The target was a hemerythrin domain-containing protein from a Nitrososphaeria archaeon; hemerythrin domains are typically helical bundles that hold metal ions. The binder was a minibinder of 68 residues, changed by one or more substitutions at a time. All structures and binding outcomes reported here were computed, not measured, and whether any of these designs really binds is unknown.

Target sequence: MRPRDLEMNDLVNTLIKEHREIRNLLKELYSLIVEERYAELSQKLENFQPYLDQHVIDEEARILKAILEKYGREGAEGAIRVFQEHRLIHELIREMKAVASDKSELARKGEELRALLERHFRAEEEEVFPKALDAGKKK

Starting binder sequence: QNEDDGELYLLMNMYPDYDRPGYGRAFALLFNEKGKSAEVELTFPASMSVKEVRRIAFEAALAKFRAQ

The target site lay mostly on helices, from Q49 to I57, E60 to E69 and R73 to R87, with the loop residues M1, R2, P3 and G72 at its edges. It mixed apolar side chains (I57, L64, L68, I80) with acids (D53, E60, E69) and bases (K65, R73, R87). The starting binder met it with three strands and their loops. On strand 1, binder Y9 hydrogen-bonded to target R73 and lay against it, L11 touched E60, and Y15 touched D53 and I57. In the following loop, Y18 contacted M1, Q49, P50 and D53 and hydrogen-bonded to D53. On strand 2, F27 covered E60 and A61, L29 met L64, and F31 reached L68, R73 and I80. The backbone of E33 paired with that of R73. On strand 3, E39 formed a salt bridge with K65, and the side chain of E41 hydrogen-bonded to the backbone of M1.

The first mutant carried F27H, on strand 2. It was expected to be a stronger binder than the starting design, so H27 entered the parent sequence. F27 had rested on target E60 and A61; H27 rested on I57 and A61 instead. The salt bridge between binder E39 and K65 was lost, yet the prediction still improved. A smaller, more polar ring may have suited this mixed patch better than a phenyl group.

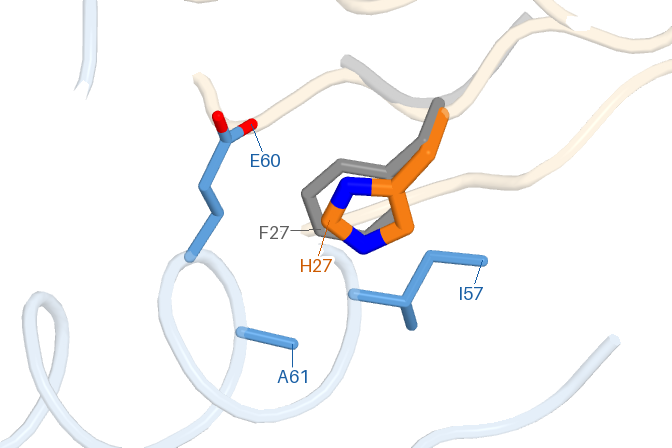
Close-up of F27H, with the old side chain in gray, the new one in orange and target residues I57, E60 and A61 in blue. The close-ups each come from a single predicted structure, whose polar contacts are dashed; the text counts only contacts that most of the models share.

The next mutant, F31L/E39R, was predicted to bind far more weakly than the parent sequence, which was kept. F31 had filled a place among target L68, R73 and I80, while E39 had sat lightly beside P3 and A61. The mutant could not be placed reliably on the target, so no new contacts could be read. Arginine at 39 probably suited a neighborhood containing the basic K65 poorly, but the pair did not show which substitution did the harm.

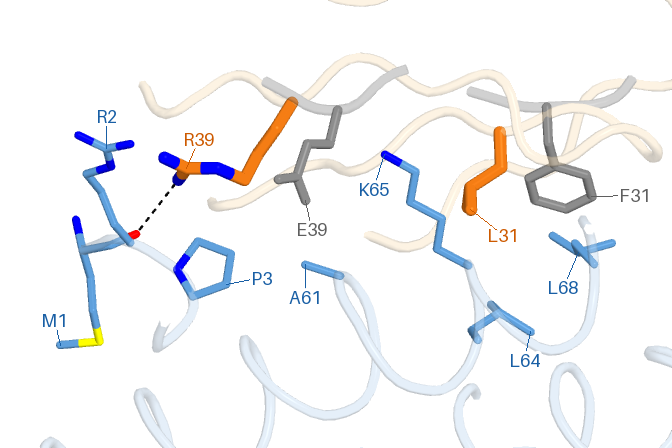
Close-up of F31L/E39R, with target residues M1, R2, P3, A61, L64, K65 and L68.

Y18D/L29Q followed, and predicted binding was again far weaker, leaving the parent sequence unchanged. Y18 had contacted M1, Q49, P50 and D53 and hydrogen-bonded to D53; L29 had rested on the apolar L64. Neither replacement had a dependable modelled position. Aspartate at 18 would have set a negative charge near the target's own D53, a likely source of repulsion, though L29Q may have contributed.

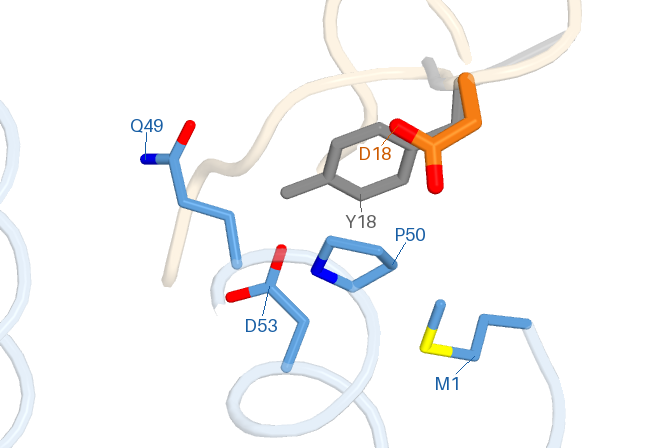
Close-up of Y18D laid onto the parent's pose, with target residues M1, Q49, P50 and D53.

In Y18E/N32Y, the loop tyrosine became glutamate and N32, which had made only slight contact with target R73, became tyrosine. The modelled interface deteriorated greatly, and the parent sequence stood. Y18's broad contact with M1, Q49, P50 and D53 could not be traced in the mutant, whose position was uncertain. As with aspartate, an acid facing D53 was probably unfavorable, but the part played by N32Y remained unknown.

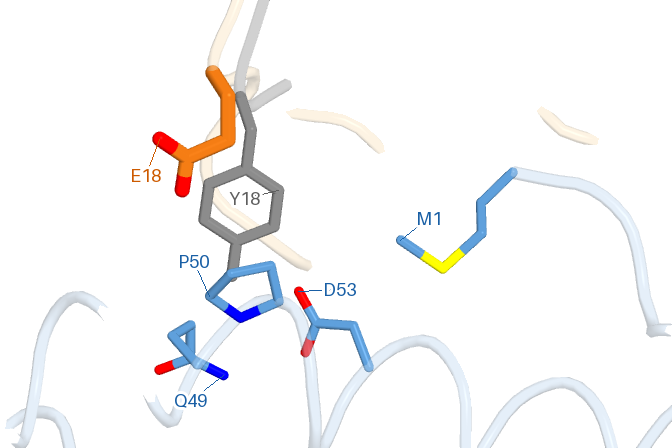
Close-up of Y18E, with target residues M1, Q49, P50 and D53.

The mutant Y9L/G35E was predicted to diminish binding severely, and the parent sequence was retained. Y9 had hydrogen-bonded to R73 and lain against it, while G35, at the start of strand 3, had passed close to L68, E69, G72 and R73. No trustworthy arrangement emerged for the mutant. Glutamate at 35 would have added both bulk and negative charge beside the target's E69, which may have been part of the problem; the loss of Y9 could have been another.

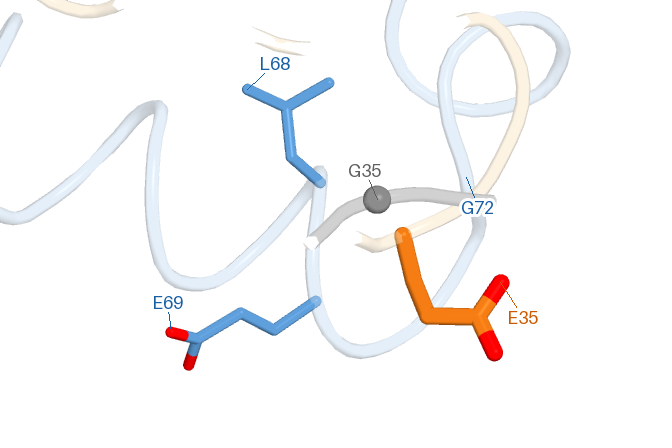
Close-up of G35E, with target residues L68, E69 and G72.

L11M/Y15N altered two strand 1 positions, and predicted binding was about the same as for the parent sequence, which remained the reference. L11 had touched E60 and R87; M11 touched E60, L64, I80, F83 and Q84. Y15 had covered M1, D53 and I57, but N15 kept only D53. Binder E39 regained its salt bridge with K65, while E41 lost its contact with M1. The gains and losses may simply have offset each other.

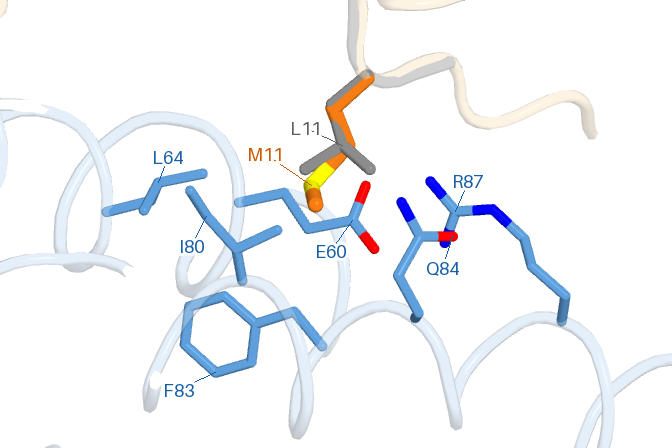
Close-up of L11M, with target residues E60, L64, I80, F83, Q84 and R87.

With Y9W/Y18F, two tyrosines gave way to other aromatic residues. This mutant was expected to be a far weaker binder, and the parent sequence was kept. Y9 had hydrogen-bonded to R73, and Y18 to D53; neither new side chain could be positioned with confidence. Phenylalanine lacks the hydroxyl group and so could not have kept the hydrogen bond to D53, a plausible cause. The pair left Y9W itself unjudged.

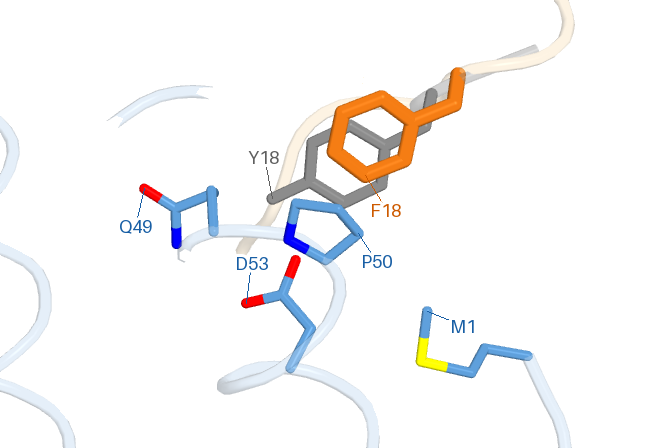
Close-up of Y18F from the mutant Y9W/Y18F, with target residues M1, Q49, P50 and D53.

Y9H/P16Y/Y18W/E41G changed four positions at once, and predicted binding fell far below that of the parent sequence, which was unchanged. It disturbed Y9 at R73, P16 near D53, Y18 across M1, Q49, P50 and D53, and E41 at the backbone of M1. The model gave no settled placement. Glycine has no side chain with which to replace E41's hydrogen bond, which may have mattered, but four simultaneous substitutions could not be separated.

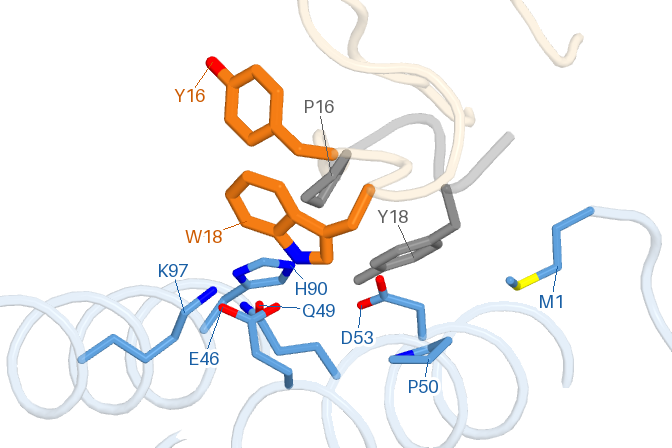
Close-up of Y18W and P16Y laid onto the parent's pose, with target residues M1, E46, Q49, P50, D53, H90 and K97.

N13D/M14L/Y18L/F31H was another fourfold mutant, and it too was predicted to be much weaker than the parent sequence, which was retained. N13 had lain near V56, E60, R87 and H90, while M14 had no steady contact with the target. Y18 and F31 had held the larger contacts, with D53 and its neighbors and with L68, R73 and I80. No reliable pose showed what replaced them. Leucine at 18 could not have hydrogen-bonded to D53, a probable but not isolated weakness.

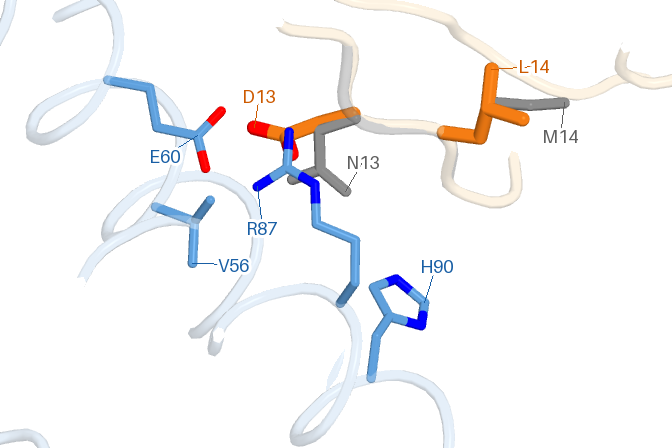
Close-up of N13D and M14L laid onto the parent's pose, with target residues V56, E60, R87 and H90.

Y18F was then made alone. Predicted binding was far weaker, and the parent sequence stayed in place. The substitution kept the aromatic ring and removed only the hydroxyl group, through which Y18 had been able to hydrogen-bond to D53 while its ring lay against M1, Q49, P50 and D53. The mutant's placement was uncertain, but the comparison suggested that the polar group at 18 was essential. It also meant that Y18F was enough to account for the poor result of Y9W/Y18F, without any fault in Y9W.

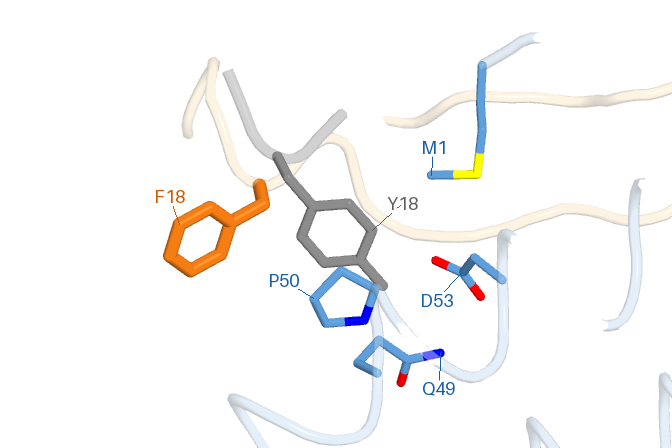
Close-up of Y18F as a single substitution, with target residues M1, Q49, P50 and D53.

S37Y, on strand 3, was also tested singly. The modelled interface deteriorated greatly, so S37 was kept in the parent sequence. The serine had only skimmed K65, whereas Y37 lay against K65 and E69 and hydrogen-bonded to E69. On paper this was a gain, but binder E41 lost its contact with M1. The larger side chain may have been too bulky for this position, shifting contacts elsewhere; the new hydrogen bond did not compensate.

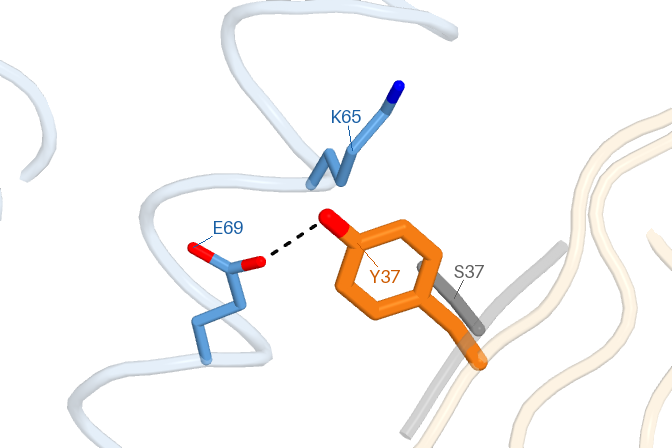
Close-up of S37Y, with target residues K65 and E69.

F31M isolated the strand 2 phenylalanine. It was predicted to diminish binding severely, and the parent sequence was left as it was. F31 had touched L68, R73 and I80; M31 touched L64 and L68 but no longer R73 or I80. Binder L29 also lost its contact with L64. Both side chains were apolar, so greasiness alone was evidently insufficient, and the aromatic ring was probably better suited to the space between R73 and I80.

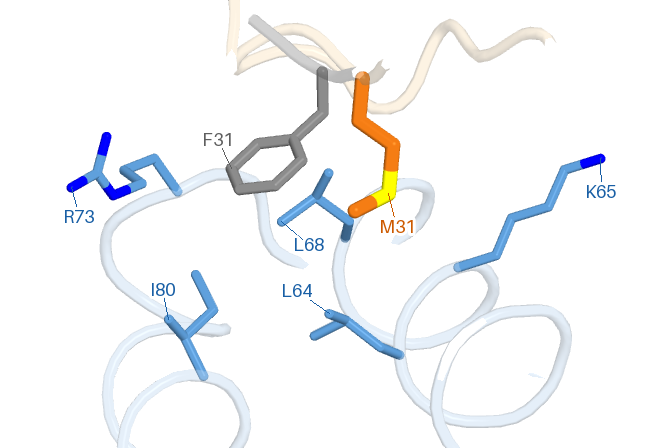
Close-up of F31M, with target residues L64, K65, L68, R73 and I80.

F31L/E33N/G35D/E41A was expected to bind far more weakly than the parent sequence, which was retained. L31 kept the contacts with L68, R73 and I80, so that position offered no visible explanation. The backbone pairing with R73 passed from E33 to K34, N33 merely approached R73, and D35 stayed near L68, E69 and G72. A41 made no steady contact, whereas E41 had held M1. Alanine cannot form that side-chain hydrogen bond, a possible contributor among four changes.

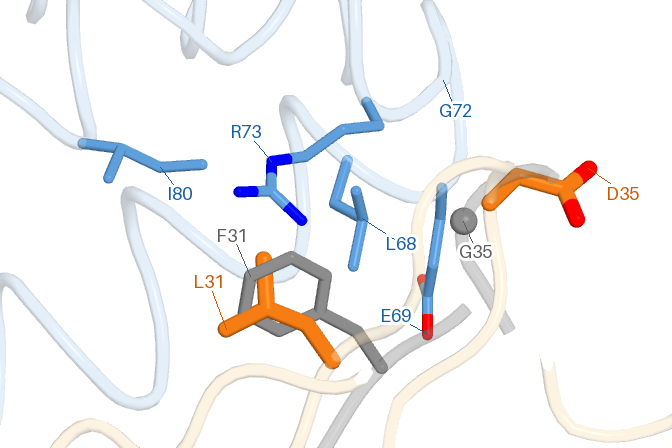
Close-up of F31L and G35D, with target residues L68, E69, G72, R73 and I80.

In F31V/K34I, both substitutions fell near the turn between strands 2 and 3. Predicted binding was far weaker, and the parent sequence was kept. V31 held on to L68 but lost R73 and I80, while I34, like K34, made only minor contact. Binder E7 gained a salt bridge with R73, Y9 reached I80 and L29 reached E60, but L11, Y15 and Y18 each gave up a contact. Valine was probably too small to span the space F31 had filled, though K34I was not tested separately.

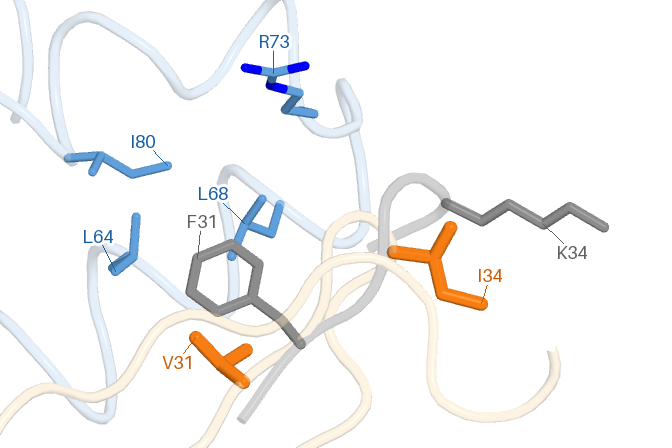
Close-up of F31V/K34I, with target residues L64, L68, R73 and I80.

P16L was a single substitution at the end of strand 1, just before the loop that carries Y18. Predicted binding was much weaker, and P16 remained in the parent sequence. The proline had come close to D53 without forming a substantial contact, and L16 could not be placed with confidence. So slight an interaction did not explain so large a loss; the contacts left the reason open.

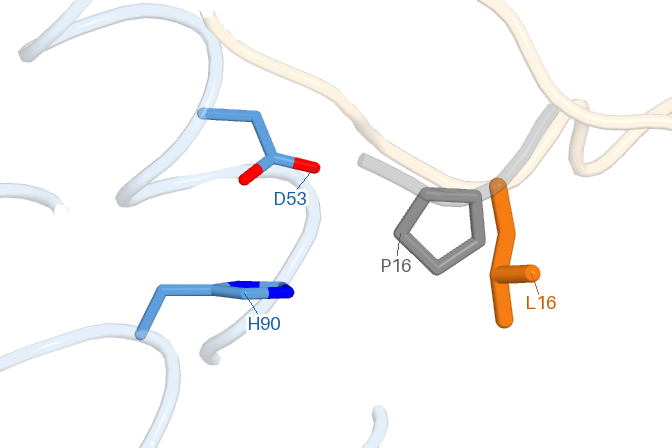
Close-up of P16L, with target residues D53 and H90.

Y9W/S37T brought tryptophan to strand 1 and threonine to strand 3. Predicted binding was stronger, and both substitutions joined the parent sequence. W9 still lay against R73 but lost the hydrogen bond that Y9 had made. T37 rested on L68 and hydrogen-bonded to E69, where S37 had only skimmed K65, and binder N13 gained a hydrogen bond to H90. Threonine's small methyl and hydroxyl groups probably suited an apolar L68 beside a polar E69. The two substitutions were not separated.

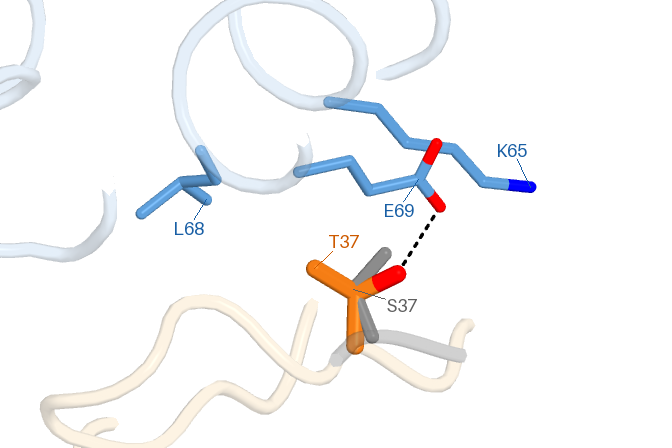
Close-up of S37T, with target residues K65, L68 and E69.

L11E/N13T/Y15V/K34E was predicted to boost binding further, and all four substitutions entered the parent sequence. E11 touched L64 in place of L11's contacts with E60 and R87. N13 had hydrogen-bonded to H90; T13 instead hydrogen-bonded to E60 and rested on E60 and I57. V15 kept D53 but gave up M1 and I57, and E34 stayed lightly near L68 and G72, as K34 had. Binder R25 gained a hydrogen bond to the backbone of M1, despite lying close to the like-charged R2, while E41 lost its hold on M1. The small, polar T13 probably fitted well beside E60, but credit could not be divided among the four.

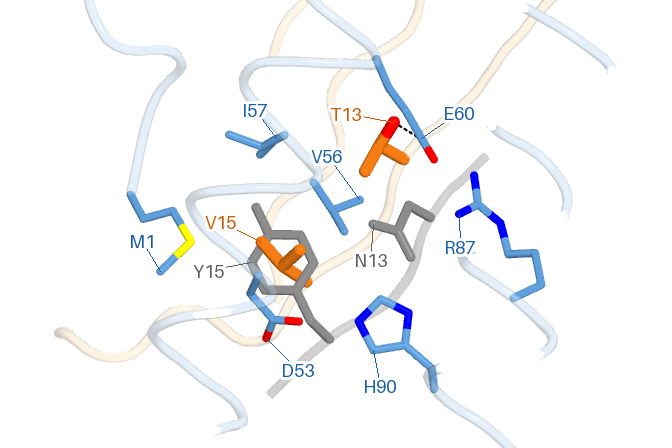
Close-up of N13T and Y15V, with target residues M1, D53, V56, I57, E60, R87 and H90.

V15M/Y18H was expected to be a weaker binder, and the parent sequence was kept. M15 retained D53 and added I57. H18 preserved the hydrogen bond to D53 and touched Q49 and P50, but it lost M1. Elsewhere, binder R25 lost its hydrogen bond to the backbone of M1, and E41 lost a salt bridge with R2. Histidine's smaller ring may have covered the M1 side less well than tyrosine, although V15M could also have contributed.

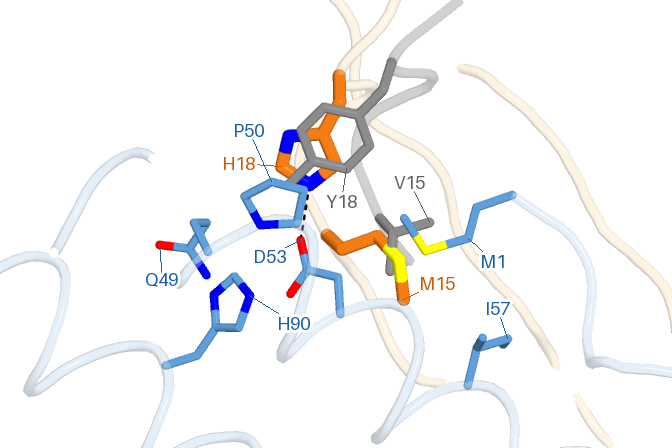
Close-up of V15M/Y18H, with target residues M1, Q49, P50, D53, I57 and H90.

The best design was therefore the parent sequence that carried Y9W, L11E, N13T, Y15V, F27H, K34E and S37T. Its predicted binding was far stronger than that of the starting design, and its modelled interface was confident.

Final binder sequence: QNEDDGELWLEMTMVPDYDRPGYGRAHALLFNEEGKTAEVELTFPASMSVKEVRRIAFEAALAKFRAQ

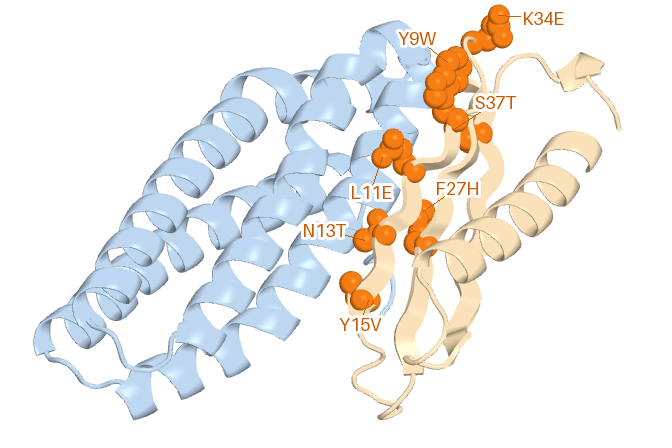
The whole final complex, with the target in pale blue, the binder in pale orange and the side chains that differ from the starting design as orange spheres.

For this target, the predictions favored a binder with two firm aromatic anchors. At position 18, tyrosine combined a ring for M1 and P50 with a hydrogen bond to D53; removing its hydroxyl alone was very costly, and every other replacement there occurred in a weaker mutant. At 31, phenylalanine beside L68, R73 and I80 was favored: methionine alone failed badly, and leucine, valine and histidine appeared only in mutants that did poorly.

Around these anchors, smaller and more polar side chains often fared well. Histidine at 27 was favored on its own over phenylalanine. Threonine at 37 suited L68 and E69 in a successful pair, whereas tyrosine there was too costly. Tryptophan at 9, against R73, belonged to that same pair. Threonine at 13, near E60, came with E11, V15 and E34 in one stronger mutant, so their separate values remained unknown.

The predictions advised against replacing P16, since leucine alone was harmful, although the contacts did not say why. They also gave reason for caution about placing acids at 18 near D53 or at 35 near E69, and about removing the acids at 39 and 41, which faced K65, R2 and the backbone of M1. Those last warnings, apart from the general need for Y18, rested on combined substitutions and were correspondingly less certain.